# Mutations in a minibinder against Cupin

Target, Cupin: MIKRNYKETKTEKMNLEDAKGVSIRWMISKDDGAPNFAMRLFEIEPKGFTPYHTHDWEHEVFIKEGEGVYVSEGKETSFKTGDAILVPPFEPHQFRNTQDKKLEFLCMVPHEAN

Starting binder: DKFTDAFSRVYKGLMAELRREGLLSSRVIRRVVKRFRVLFRRMMALSDPEEKRGVIREAEEAARELLEEARQ

Computed backbone of the complex, before any changes:
């Protein structure tokens, strides 16, 4: 059994030109022996955003705290604390923090090697 | 871009139809994703817009085939 608190988990900043104010904590991953998917905690600073991109795997997202918009194919969909979001494979997507406080969400992704 | 948007619409259209007909299952979903993943990776490796459009047409044909397969 593996347990760690997010406050004690290393934060890694996303240094990409098409992202703003994004940090990631790898809560559970392959390095822990998880065989199927990784669990990541995203922190997005006020008015920050993830890259707008597309890939051949899904994301399963849970909004831990905050509000924002999901951007895909010219549409914006609002979300708030407690929402669950499926990002299907092949769907272009971006998460934006529209608020003046941090946005936090869990993001589960399958291991890409599969 | 417009190619990934178009590809996404073909995939989502198939998934919506499978859902409407009550044909979604783990087995069907894995088969659809496996087929579309090959096409997607090929499209993303191309630079010629006409070749990309060709892959999208193949995805449309694959969607029809997969839907018919799931109905059987």

All structures and binding effects described here were predicted by computation, not measured in a laboratory.

## The binder helices facing target D56, E73 and F90

Round 1 introduced F7L and R37N into the starting binder, the initial reference. F7 had packed against target F90, while R37 formed a salt bridge with target D56 and a hydrogen bond to its backbone. The pair was predicted to diminish binding greatly. No reliable complex emerged, possibly because leucine lacks an aromatic face and asparagine lacks arginine's reach and charge.

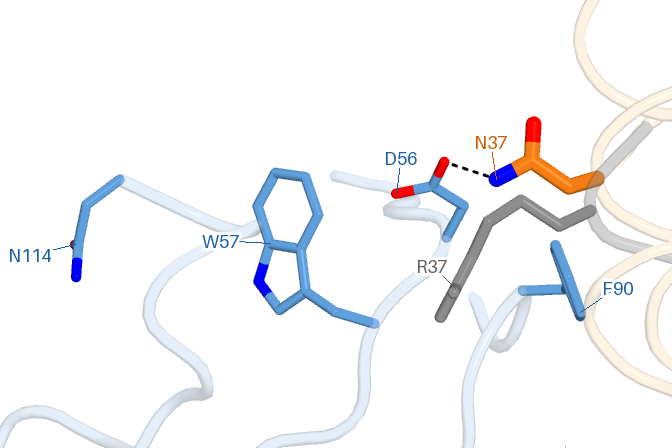
R37N is shown with the old side chain in gray, the new one in orange, and target D56, W57, F90 and N114 in blue. Here and below, any dashes link polar atoms that lie close in one sampled model; the description keeps to bonds found in a majority of the models.

Round 2 combined R9N, F40M and R41N. R9 had grazed target E73, F40 lay against target T54, H55, D56 and F90, and R41 formed a salt bridge with D56. The variant was far inferior by the score. N9 still grazed E73, but M40 retained only T54 and F90, N41 made no lasting contact, and binder R37 lost its backbone hydrogen bond. A looser hold around D56 was the likely cause.

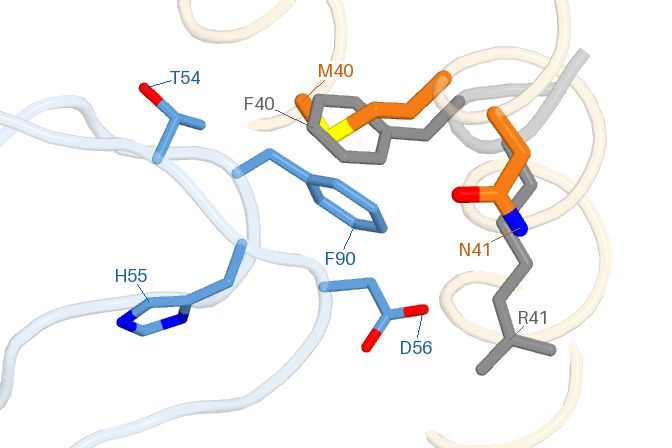
F40M and R41N are shown with target T54, H55, D56 and F90.

Round 3 tested F7L, Y11A and F40Y. All the original rings had touched target F90, with Y11 also meeting target P89 and F40 covering target T54 to D56. By the model, this design was much less likely to bind. Its placement was uncertain, which suggested that the aromatic cluster mattered without singling out any member.

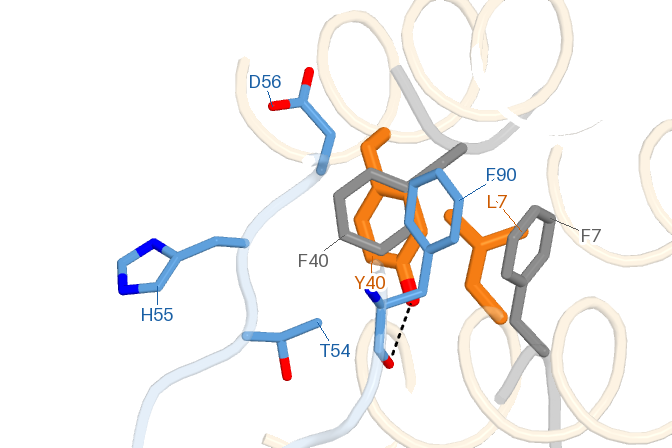
F40Y and F7L appear beside target T54, H55, D56 and F90.

In round 4, S8V replaced a serine hydrogen-bonded to target E73, and R37H replaced an arginine paired with target D56. These mutations were expected to hurt badly. The model found no convincing arrangement, perhaps because valine's side chain cannot form hydrogen bonds and histidine is shorter than arginine and mostly neutral.

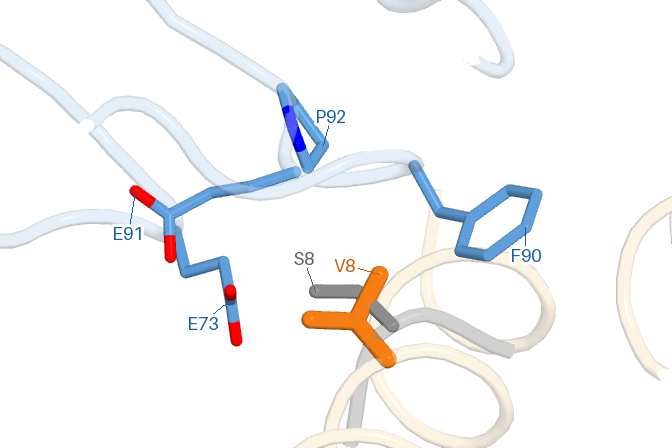
S8V is shown with target E73, F90, E91 and P92.

Round 5 made R9T, Y11L and R41Y. On the target, R9 had brushed E73, Y11 rested on P89 and F90, and R41 paired with D56. Predicted binding diminished sharply. New contacts could not be assigned with confidence, though losing either the ring or the salt bridge could have contributed.

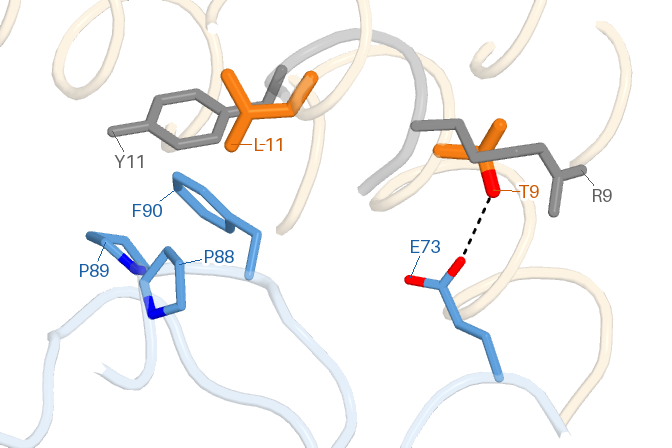
Y11L and R9T are shown with target E73, P88, P89 and F90.

## The target loops at T54 and P89, and the binder's outer surface

Round 6 introduced T4I, V33Y and E69R. T4 had packed against target T54, V33 only skimmed target P89 and F90, and E69, in helix 3, had no stable target contact. The combination was predicted to boost binding and became the reference.

I4 now reached target P92 as well as T54. Y33 packed against target D56, P89 and F90 and hydrogen-bonded to the D56 backbone, while R69 stayed out of the interface. Binder R37 gave up its own bond to that backbone, and binder F40 lost target H55. Fuller packing by I4 and Y33 plausibly outweighed these losses, although no mutation was tested alone.

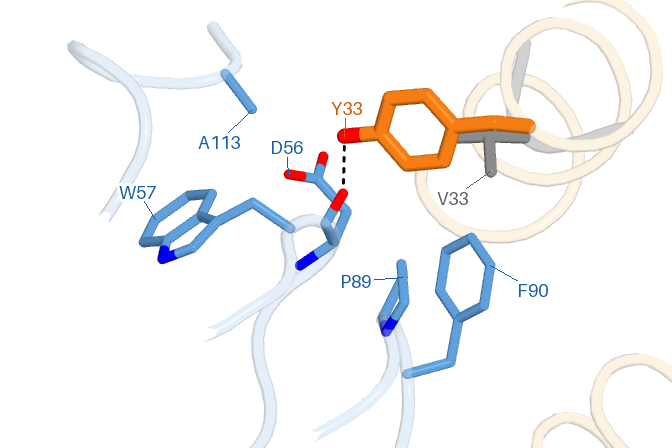
V33Y is shown with target D56, W57, P89, F90 and A113.

Round 7 applied F36W and R41K to this new reference. F36 had rested on target F90, and R41 paired with target D56 while touching target N114. The result was much less likely to bind, by the model. W36 still met F90, but K41 hardly reached D56. Lysine may have been a poor substitute for arginine's longer, forked side chain, or tryptophan may have been too bulky.

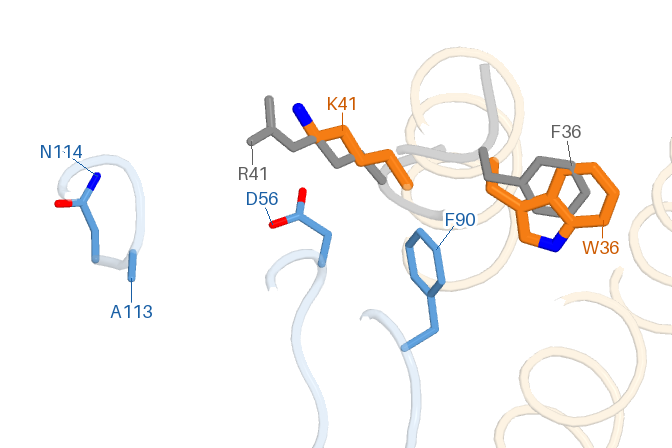
R41K and F36W appear with target D56, F90, A113 and N114.

Round 8 made R19K in helix 1 and S47T in a binder loop, where neither original residue had consistently touched the target. The pair was expected to help, and both mutations joined the reference. The new residues also lacked stable target contacts, so the contacts did not explain the gain.

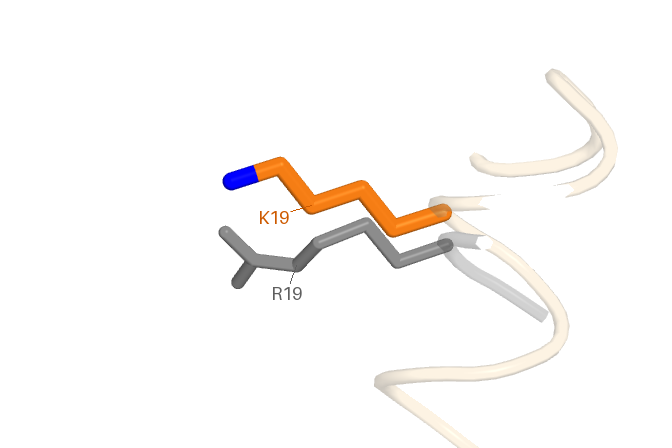
R19K is shown with no target residue near enough to draw.

## The aromatic cluster and its polar border

Round 9 paired S8K with F40Q. S8 had hydrogen-bonded to target E73, and F40 lay across target T54, D56 and F90. By the score, the variant was far inferior. No dependable binding geometry resulted. Polar glutamine probably could not replace the ring's packing, and lysine may have been too long for the serine site despite its complementary charge.

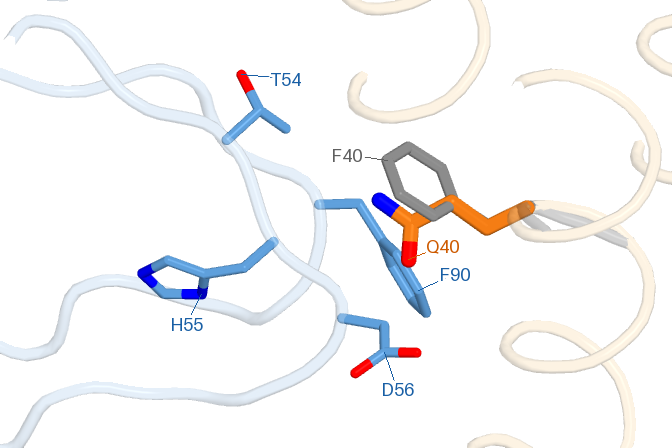
F40Q is shown with target T54, H55, D56 and F90, with the variant laid onto the earlier design's pose.

Round 10 tested I4P and K52I. I4 had touched target T54 and P92, whereas K52 in helix 3 had no regular partner on the target. Predicted binding was essentially unchanged, and the reference was retained. P4 kept T54 but lost P92, and binder R37 shifted its packing from target D56 to F90. The P92 contact thus seemed dispensable, and proline was perhaps tolerated because it sat near the start of the helix.

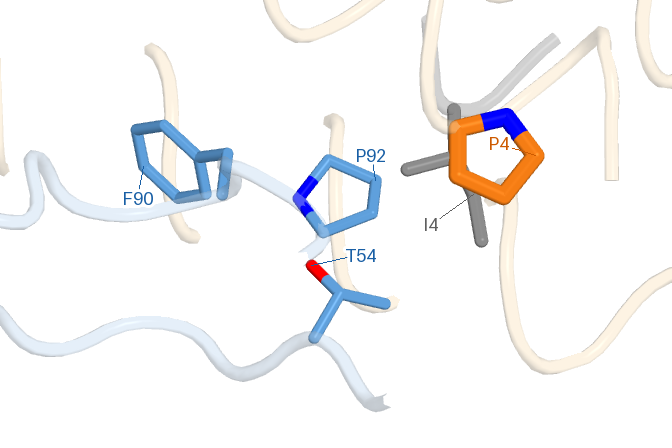
I4P is shown with target T54, F90 and P92.

Round 11 combined R9Y, Y33R and F40Y. In this reference, R9 formed a salt bridge with target E73, Y33 spanned target D56, P89 and F90, and F40 covered target T54, D56 and F90. The mutations were expected to hurt severely. The binder could not be placed reliably. Possible causes included the removed salt bridge, a charge replacing the ring at position 33, and an awkward hydroxyl at position 40.

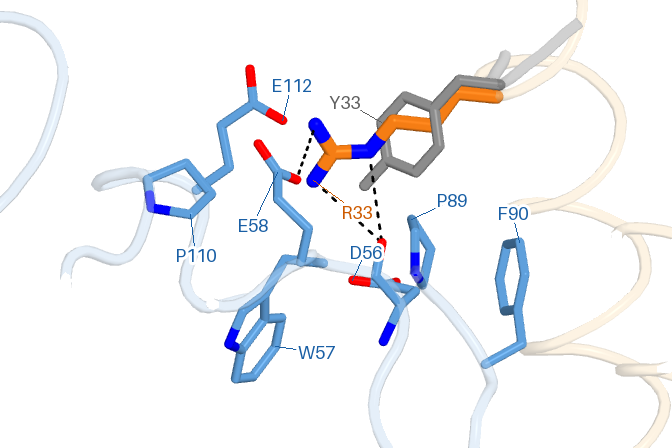
Y33R appears with target D56, W57, E58, P89, F90, P110 and E112.

In round 12, the mutations were D5Y and Y11F. D5 had sat against the like-charged target E73, and Y11 against target P89 and F90. The model rated this variant far less likely to bind. The binder adopted a different orientation, with Y5 grazing target E112 and F11 packing on target D56 and F90. Any relief of charge repulsion apparently failed to compensate for the rearrangement.

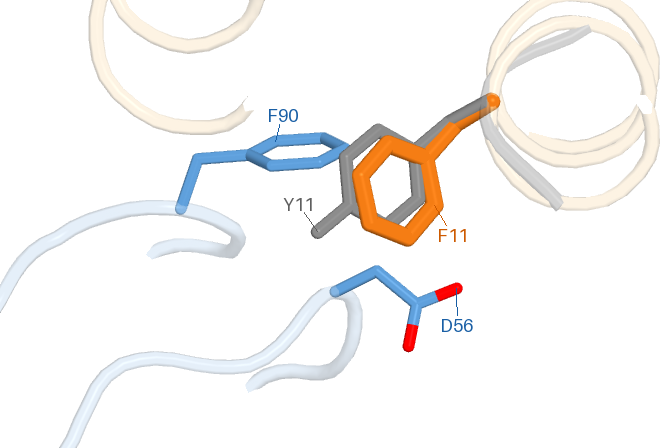
Y11F is shown with target D56 and F90, with the old binder laid onto the new pose.

Round 13 made D5T and S8Y, replacing the aspartate beside target E73 and the serine hydrogen-bonded to it. The design was inferior by the score. T5 only brushed E73, while Y8 packed on target F90 and E91 and hydrogen-bonded to E91. However, binder K12 lost its salt bridges to E73 and E91, and binder I4 lost target P92. The large ring seemed to gain its contacts at its neighbors' expense.

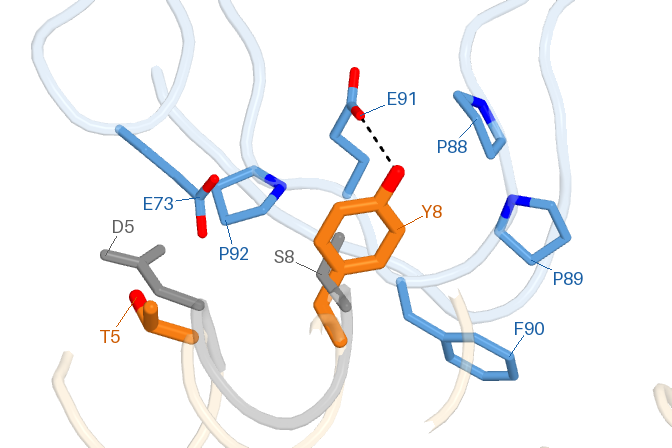
S8Y and D5T are shown with target E73, P88, P89, F90, E91 and P92.

## Side chains around target P89 and F90

Round 14 introduced F7L, F36W and R37A. Both phenylalanines had packed against target F90, and R37 paired with target D56. Together they were predicted to diminish binding substantially. W36 kept F90, but L7 had no persistent contact and A37 merely grazed F90. Lost packing and the missing salt bridge offered a likely explanation.

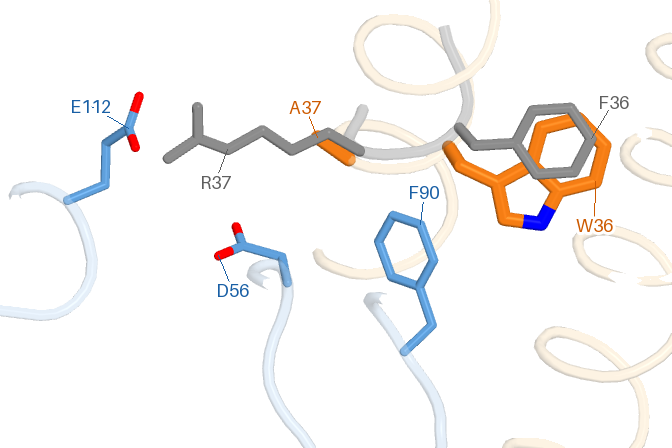
R37A and F36W appear with target D56, F90 and E112.

Round 15 tested F7I and Y11F, at positions where F7 had touched target F90 and Y11 had touched target P89 and F90. The changes were expected to hurt considerably. F11 preserved both contacts and binder S8 gained packing on F90, but I7 did not engage the target. Like leucine, isoleucine appeared unable to stand in for the ring.

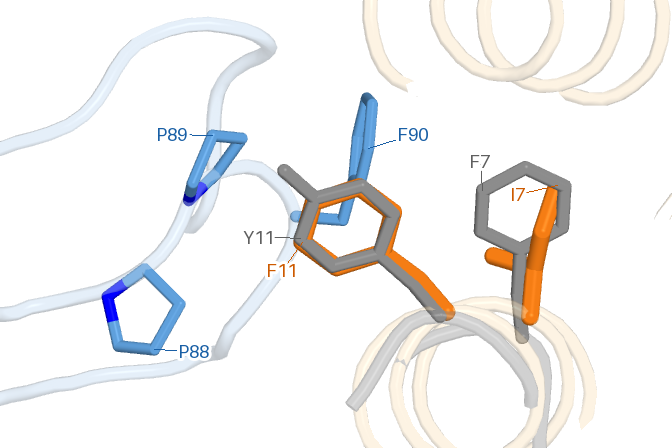
Y11F and F7I are shown with target P88, P89 and F90.

Round 16 paired I4M with Y11F. I4 had rested on target T54 and P92, and Y11 on target P89 and F90. This variant was far inferior by the score. M4 kept only T54, while F11 retained the tyrosine's partners. Because losing P92 had been tolerated in round 10, the missing tyrosine hydroxyl was a plausible cause. The contacts showed no role for it, however, and methionine could not be ruled out.

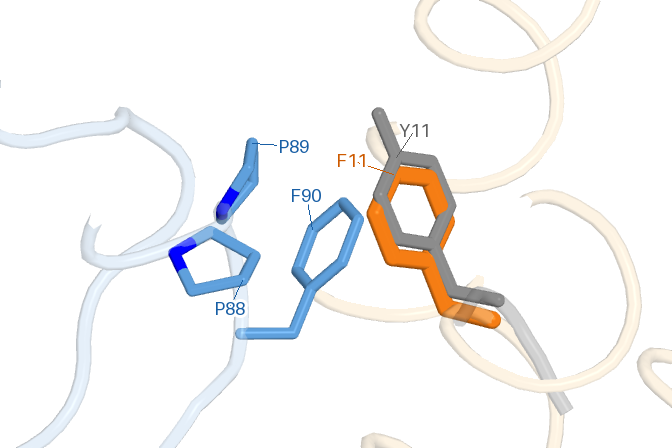
Y11F is shown with target P88, P89 and F90.

## The interface as a whole

The best design was the reference established in round 8, carrying T4I, R19K, V33Y, S47T and E69R. It was far superior to the start by the score, and its interface was predicted with confidence.

Final binder: DKFIDAFSRVYKGLMAELKREGLLSSRVIRRVYKRFRVLFRRMMALTDPEEKRGVIREAEEAARELLERARQ

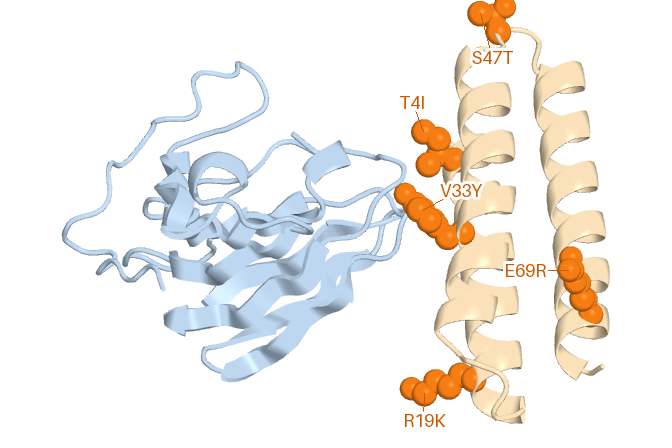
The final complex is shown with the target in pale blue, the binder in pale orange, and side chains that differ from the start as orange spheres.

The predictions favored an aromatic cluster around target F90, built from binder F7, Y11, Y33, F36 and F40. Tyrosine appeared preferable at position 11, and at position 33 it both packed against the target loops and hydrogen-bonded to the target D56 backbone. Around this cluster, they favored partners for the target's acidic residues: arginines at binder positions 37 and 41 for D56, a small hydrogen-bonding S8 and a basic R9 for E73, and K12 for E73 and E91. Binder position 4 accepted isoleucine or proline against target T54.

Since mutations always came in groups, these individual preferences remained inferences. With that limit, the predictions argued against replacing the binder's rings with aliphatic or polar side chains, enlarging S8, or removing the arginines facing target D56. Even the conservative mutations Y11F, F36W, F40Y and R41K occurred only in designs predicted to bind much more poorly.